Editing a nanobody against an anti-sigma factor antagonist

The target is the anti-sigma factor antagonist of Mycobacterium asiaticum: MSPEDLIATSVERRAGVVLLTVTGEIDLSSAPHLAGAIDEVLAEEPAALIIDLSGVDFLASVGLQLLGQTGERSKGKRYFAVVATGPTTLRPIRLTGMDSKFELHTTVDDALREIPPPIE

The starting nanobody, numbered sequentially along its chain: QVQLVESGGGLVQAGGSLRLSCAASGFTISDSLVRWYRQAPGKEREWVAAIFVEDGSTYYADSVKGRFTISRDNAKNTVYLQMNSLKPEDTAVYYCNVLLAVGPYRFGSYWGQGTQVTVSA

In silico complex, binder last:
């Protein structure tokens, strides 16, 4: 078991949508694991990427930067959304203004609803 | 040609049930995300439910959880919305929407013409 057993990622791939679920803690020591998972799924050129942080207990500044970078890498290419709940993820994202760099939702259901085009 | 045809709407009394169908032709629906929306007169269209057709994973708006069930039959290339315990506020035109990956980074989005559901008190 690696020192990074404090973070786990899993990937579900359906209909051009990639759902990357993250659990545990995102800090300086675990961020490379998350960055690697993000790089892997983006290389697949998905039509949509959703990163679900609802199981994340701690989100450090390095994690916020990684999410923002993922938003920039997705601009003009794919729908990218982050799912976050509670004070350990949603609040830091909002307080730093990082939610200007990607769609932010509190449930996966809401993120799926907003995949473009949402309503004509 | 991608085509979607909704059916199964009608008039029903409160507490009743209806099953809507969204039948696809011109593509295999199993590779898609299917979403149901509804629009009542004078209101904006709202999301109701979604299904990843391949594995049957389902998602629901809070207003319909426990009453509506979305399902699929891949052999018939069709998605269903079972609506139970219907209320007058469920009255709307119901639309199915299909999202299908059509290349890197892109979805094609297709809508049916809608089917009317009317729930009387």
């Amino acid at each position: 078991m690696s020192p990074e057993d404090l973070i786990a990622t899993s990937v579900e791939r359906r209909a051009g949508v990639v759902l990357l679920t993250v659990t545990g803690e995102i800090d300086l020591s675990s961020a490379p694991h998350l960055a690697g998972a993000i790089d892997e799924v983006l290389a697949e050129e998905p039509a949509a990427l959703i990163i679900d942080l609802s199981g994340v207990d701690f989100l450090a500044s390095v994690g916020l930067q990684l999410l923002g970078q993922t938003g920039e890498r997705s601009k003009g290419k794919r729908y990218f959304a982050v799912v976050a709940t509670g004070p350990t993820t949603l609040r830091p994202i909002r307080l730093t203004g990082m939610d200007s760099k990607f769609e932010l939702h509190t449930t996966v259901d809401d993120a799926l609803r907003e995949i473009p085009p949402p309503i004509e | 040609q991608v085509q979607l045809v909704e059916s199964g709407g009608g008039l029903v009394q409160a507490g009743g049930s209806l099953r809507l169908s969204c039948a696809a032709s011109g593509f295999t629906i199993s590779d898609s995300l299917v979403r149901w929306y509804r629009q009542a007169p004078g209101k904006e269209r709202e999301w109701v439910a979604a299904i990843f057709v391949e594995d049957g994973s389902t998602y629901y708006a809070d207003s319909v959880k426990g009453r509506f069930t979305i399902s699929r039959d891949n052999a018939k290339n069709t998605v269903y919305l079972q609506m139970n315990s219907l209320k007058p506020e469920d009255t709307a035109v119901y639309y199915c929407n299909v999202l299908l990956a059509v290349g890197p980074y892109r979805f094609g989005s297709y809508w049916g013409q809608g089917t009317q559901v009317t729930v009387s008190a």

All structures and effects on binding described here are computer predictions, not laboratory measurements.

Problem: What does D55L+Y59F do in the binder's CDR2?

Solution: Predicted affinity decreases, so the starting design remains the running best. D55 forms a salt bridge with target R14, and Y59 rests against target D109 and L112. The variant has no reliable pose. Losing the charge pair is a plausible cause, but the edits are not separated.

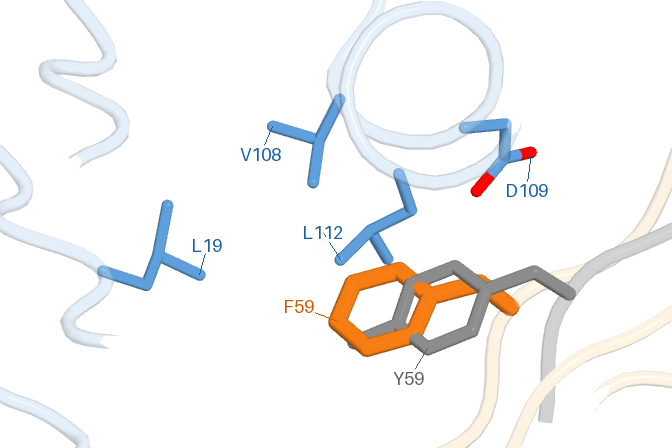
Y59F near target D109 and L112, with the old side chain gray, the new one orange and target residues blue. In every panel, a dashed line is a polar contact in that particular model; the text follows the consensus of the predictions, so the two can differ.

Problem: How does P104R+F107V fare in CDR3?

Solution: The modelled interface deteriorates. P104 lies against target E45, while F107 covers a nonpolar patch including target V17, A47 and I115. Arginine might pair with E45, but no dependable pose emerges; a looser loop or the smaller valine could be responsible.

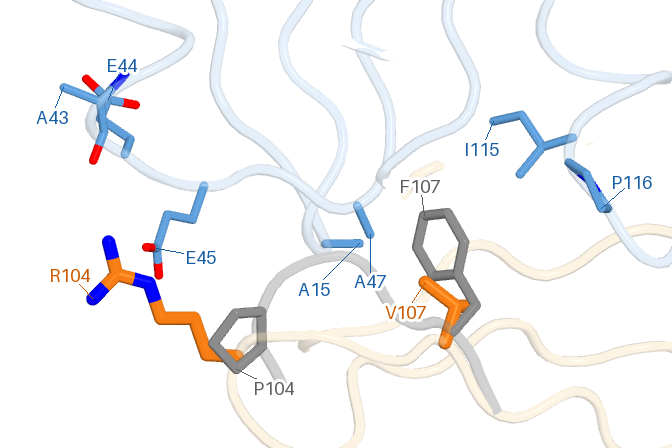
P104R+F107V overlaid on the earlier pose, near target E45, A47 and I115.

Problem: Can methionine replace phenylalanine in CDR2, as F52M?

Solution: Predicted affinity decreases, and the binder's placement becomes uncertain. F52 sits against target R14, A15, V17 and L112. Methionine is also hydrophobic, so this spot probably favors the flat, rigid ring.

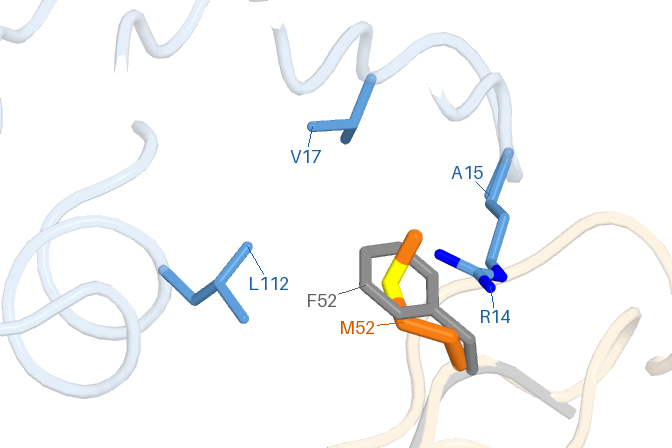
F52M overlaid on the earlier pose, near target R14, A15, V17 and L112.

Problem: What follows from Y105L in CDR3?

Solution: Predicted affinity increases greatly, making this the running best. Leucine gives up tyrosine's side-chain hydrogen bond to target E45, but keeps the backbone-to-backbone bond with it and still nestles against target E45, K77 and R78. The contacts alone do not explain the gain; perhaps leucine fits the carbon stretches of those charged side chains better.

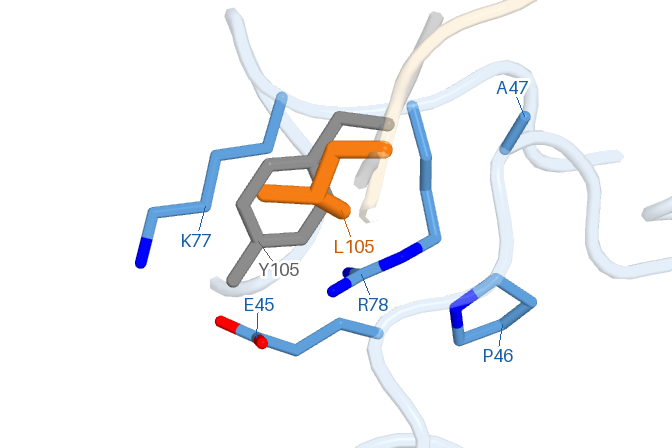
Y105L beside target E45, K77 and R78.

Problem: What happens with R35G in the binder?

Solution: The modelled interface deteriorates sharply, leaving no trustworthy pose. R35 hydrogen-bonds to the target backbone at L112, R113 and I115, around a helix end where carbonyl oxygens typically welcome a positive donor. Glycine has no side chain to reach them.

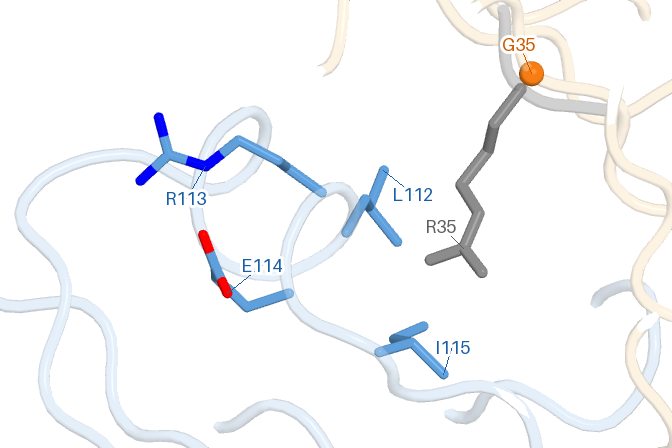
R35G overlaid on the earlier pose, near target L112, R113 and I115.

Problem: What does the combination S32D+R35P+F52V bring?

Solution: A large decrease in predicted affinity, with no settled pose. S32 only grazes target A15, but proline removes R35's hydrogen bonds and valine removes the ring beside target V17 and L112. Both positions have proved sensitive alone, though this step cannot apportion blame.

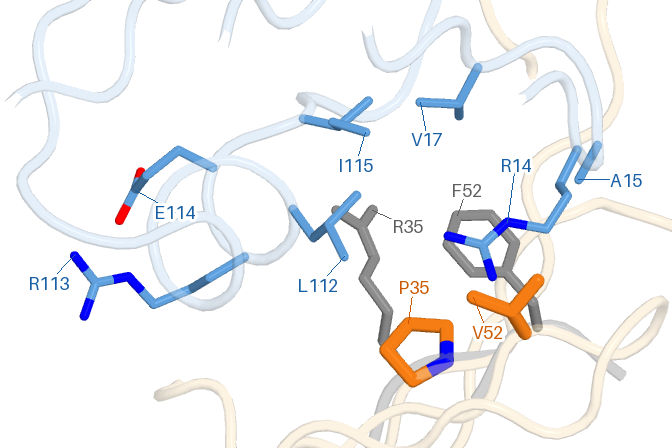
R35P+F52V overlaid on the earlier pose, near target V17, L112, R113 and I115.

Problem: Where does T28S+A101P+F107L lead?

Solution: The modelled interface improves, and all three edits enter the running best. Position 28 has no stable target contact either way. P101 settles against target A15, which alanine only brushed, and may stiffen CDR3. L107 keeps target A47 but gives up phenylalanine's wider contacts, including V17 and I115. No single edit can be credited, but fewer contacts at one position can evidently accompany a better prediction.

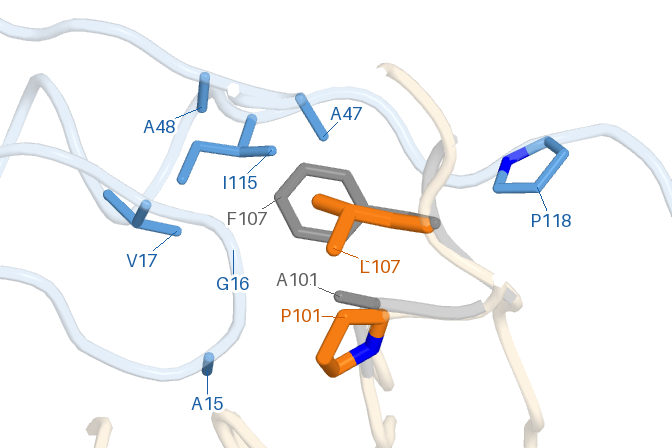
A101P+F107L near target A15, V17, A47 and I115.

Problem: What is the effect of Y59G+S109K?

Solution: Predicted affinity decreases steeply. In the running best, Y59 hydrogen-bonds to target R14 besides touching target D109 and L112, and binder S109 lies against target P117 and P118. Glycine strips away the ring, and lysine may crowd the prolines; either could explain the uncertain pose.

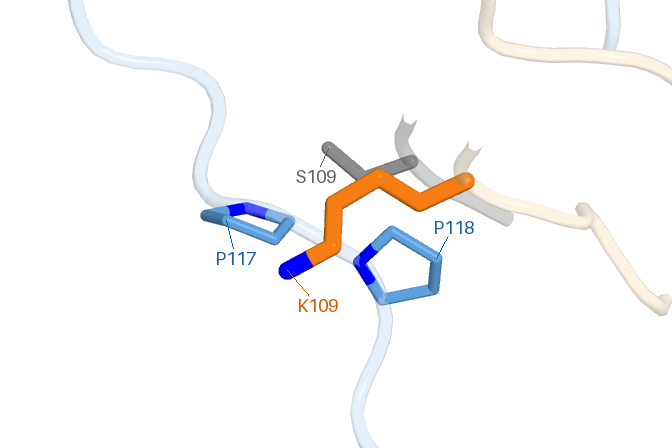
S109K beside target P117 and P118.

Problem: How do the aromatic edits L33Y+R35F perform?

Solution: The modelled interface deteriorates badly, and the binder cannot be placed with confidence. L33 only skims target A15, L112 and I115. Phenylalanine cannot donate R35's hydrogen bonds to the target backbone, a likely cause, although tyrosine's bulk may contribute.

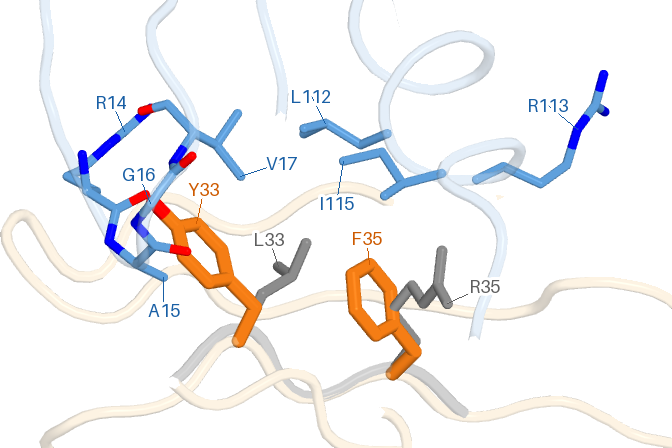
L33Y+R35F overlaid on the earlier pose, near target A15, L112, R113 and I115.

Problem: What comes of Y59D in CDR2?

Solution: Predicted affinity decreases greatly, and no firm pose remains. Aspartate might attract target R14, but it is much shorter than tyrosine, cannot cover target L112 as a ring does, and probably brings like charge close to target D109.

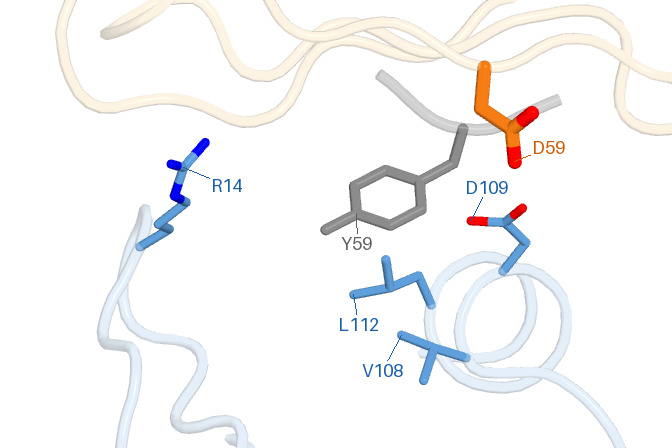
Y59D near target R14, D109 and L112.

Problem: And what of S32P+S109V?

Solution: Here the modelled interface deteriorates markedly. The serines make modest contacts, S32 with target A15 and S109 with target P117 and P118, which hardly explain the loss of a reliable pose. Proline may distort CDR1, or branched valine may fit poorly.

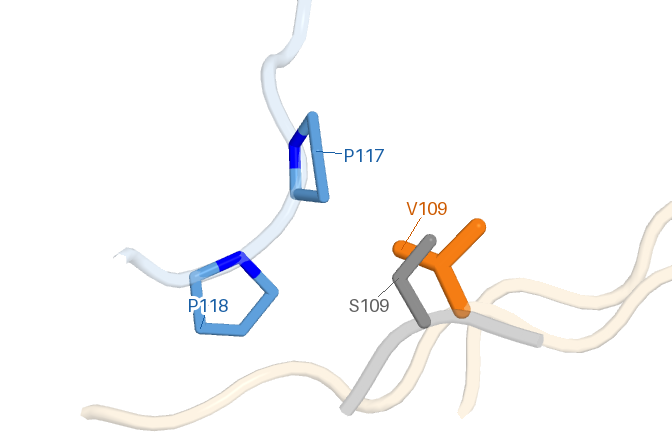
S109V beside target P117 and P118.

Problem: How does CDR3 respond to P101L+R106M?

Solution: Predicted affinity decreases by a wide margin, with the pose left in doubt. P101 contacts target A15, while R106 is only at the edge of target A47. Losing proline's rigidity could matter, but so could losing arginine's charge.

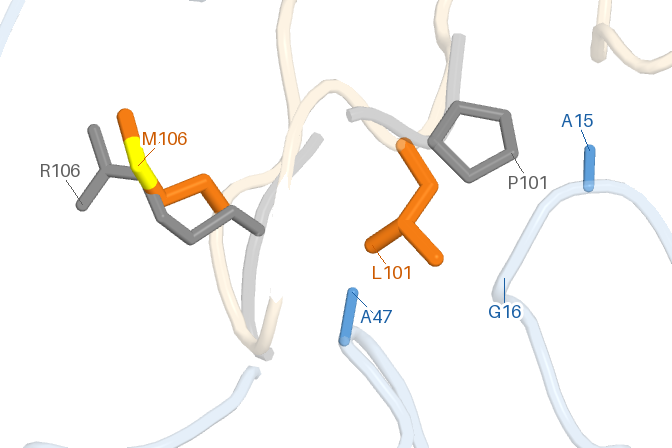
P101L+R106M near target A15, G16 and A47.

Problem: What results from R35K+E54Q?

Solution: Predicted affinity increases, and this becomes the running best. Lysine keeps the hydrogen bonds to the target backbone at L112, R113 and I115, suggesting that a long, positive donor is what counts. Q54 lightly touches target R13 and R14, where glutamate brushed only R14. Elsewhere, binder Y59 gains contact with target V108, while Y37 loses its hydrogen bond to the target R113 backbone and L99 leaves target I115. Which edit drives the gain is unresolved.

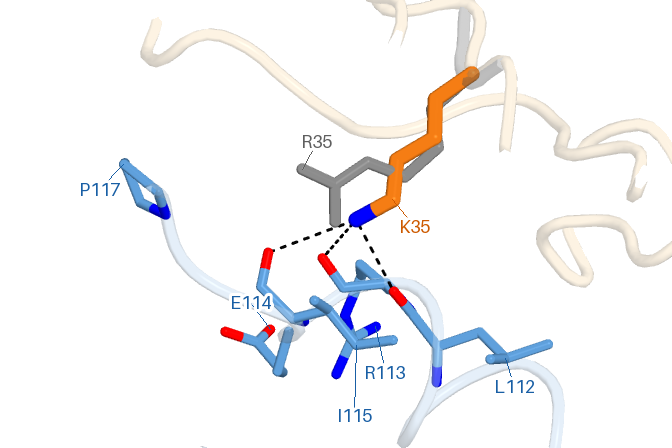
R35K beside target L112, R113 and I115.

Problem: What does D55Y do in CDR2?

Solution: The modelled interface deteriorates severely, with no convincing pose. Tyrosine could in principle stack against target R14, but cannot replace aspartate's salt bridge. This lone edit supports the inference from the first step that the negative charge matters.

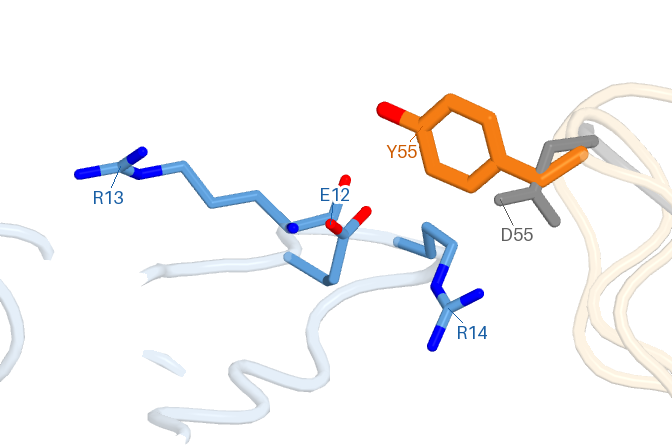
D55Y overlaid on the earlier pose, near target R13 and R14.

Problem: How about L107V in CDR3?

Solution: Predicted affinity decreases sharply, and the pose is unresolved. L107 leans on target A47. Valine, shorter and branched nearer the backbone, may fail to reach it or may bend the loop differently, which would also fit the earlier loss involving F107V.

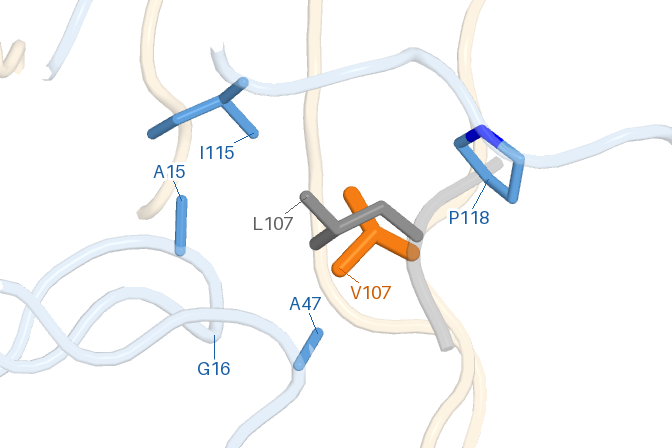
L107V near target A47 and I115.

Problem: What happens under L33V+P104T+L107F?

Solution: The modelled interface deteriorates greatly and has no dependable pose. L33 skims target A15 and I115, P104 meets target E45, and L107 meets target A47. Phenylalanine at 107 was compatible with earlier designs, so suspicion leans toward the other edits, though it may no longer suit this loop.

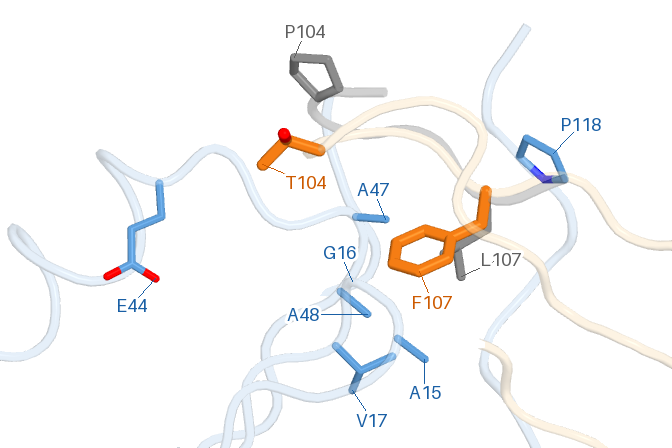
P104T+L107F overlaid on the earlier pose, near target E44, A47 and V17.

Problem: How do the conservative edits L33I+S109T turn out?

Solution: Predicted affinity decreases heavily, and the placement is unreliable. L33's slight contacts with target A15 and I115, and S109's contact with target P118, offer little explanation. Both new side chains branch next to the backbone, which might disturb the binder's local shape.

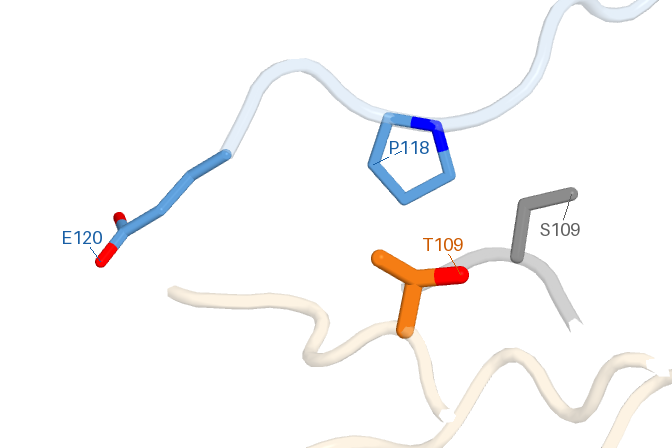
S109T near target P118 and E120.

Problem: What is the outcome of L33E+Y59F?

Solution: The modelled interface deteriorates strongly, again without a credible pose. Glutamate puts charge near nonpolar target A15 and I115. Phenylalanine retains a ring for target V108, D109 and L112, but lacks the hydroxyl to bond with target R14. Either could be costly.

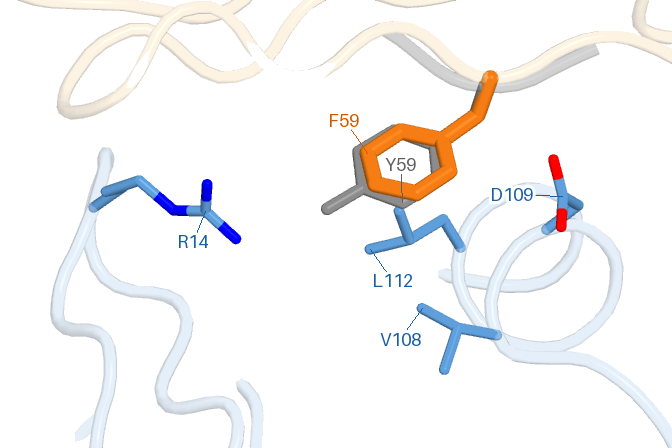
Y59F overlaid on the earlier pose, near target R14, V108, D109 and L112.

The best design overall carries T28S+R35K+E54Q+A101P+Y105L+F107L. Its interface is confidently modelled, and its predicted affinity is far above that of the start.

Its sequence: QVQLVESGGGLVQAGGSLRLSCAASGFSISDSLVKWYRQAPGKEREWVAAIFVQDGSTYYADSVKGRFTISRDNAKNTVYLQMNSLKPEDTAVYYCNVLLPVGPLRLGSYWGQGTQVTVSA

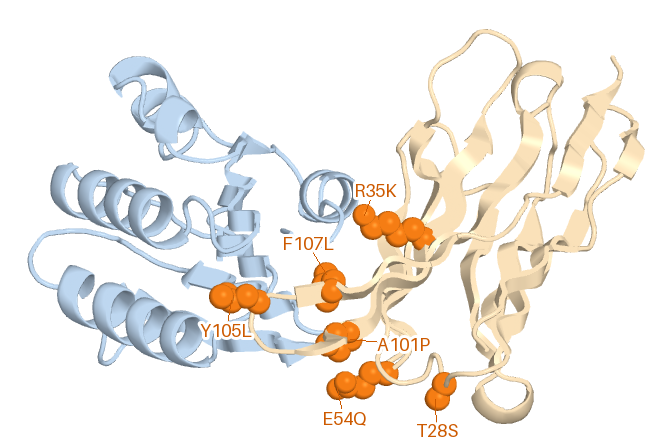
The final complex, with the target pale blue, the binder pale orange and side chains that differ from the start as orange spheres.

For this target, the predictions favor a long, positive donor at binder position 35, lysine or arginine, facing the target backbone at L112, R113 and I115. In CDR2 they favor an acid at 55 to pair with target R14, an aromatic ring at 52 against target V17 and L112, and tyrosine at 59, which combines a hydrogen bond to R14 with cover for the target helix. Binder S57 also bonds to R14, while W47 and the Y60 backbone engage target D109, though these positions go untested.

In CDR3 the predictions favor leucine at 105 against target E45, K77 and R78, the only gain traced to a single edit, and leucine over valine at 107 beside target A47. Prolines at 101 and 104 meet target A15 and E45, with support only from combined edits.

The predictions argue against removing the charge at 35 or 55, or the ring at 52 or 59. They also counsel caution at binder S32, L33 and S109: their contacts are modest, yet every variant altering them fares much worse, albeit always with more than one edit present.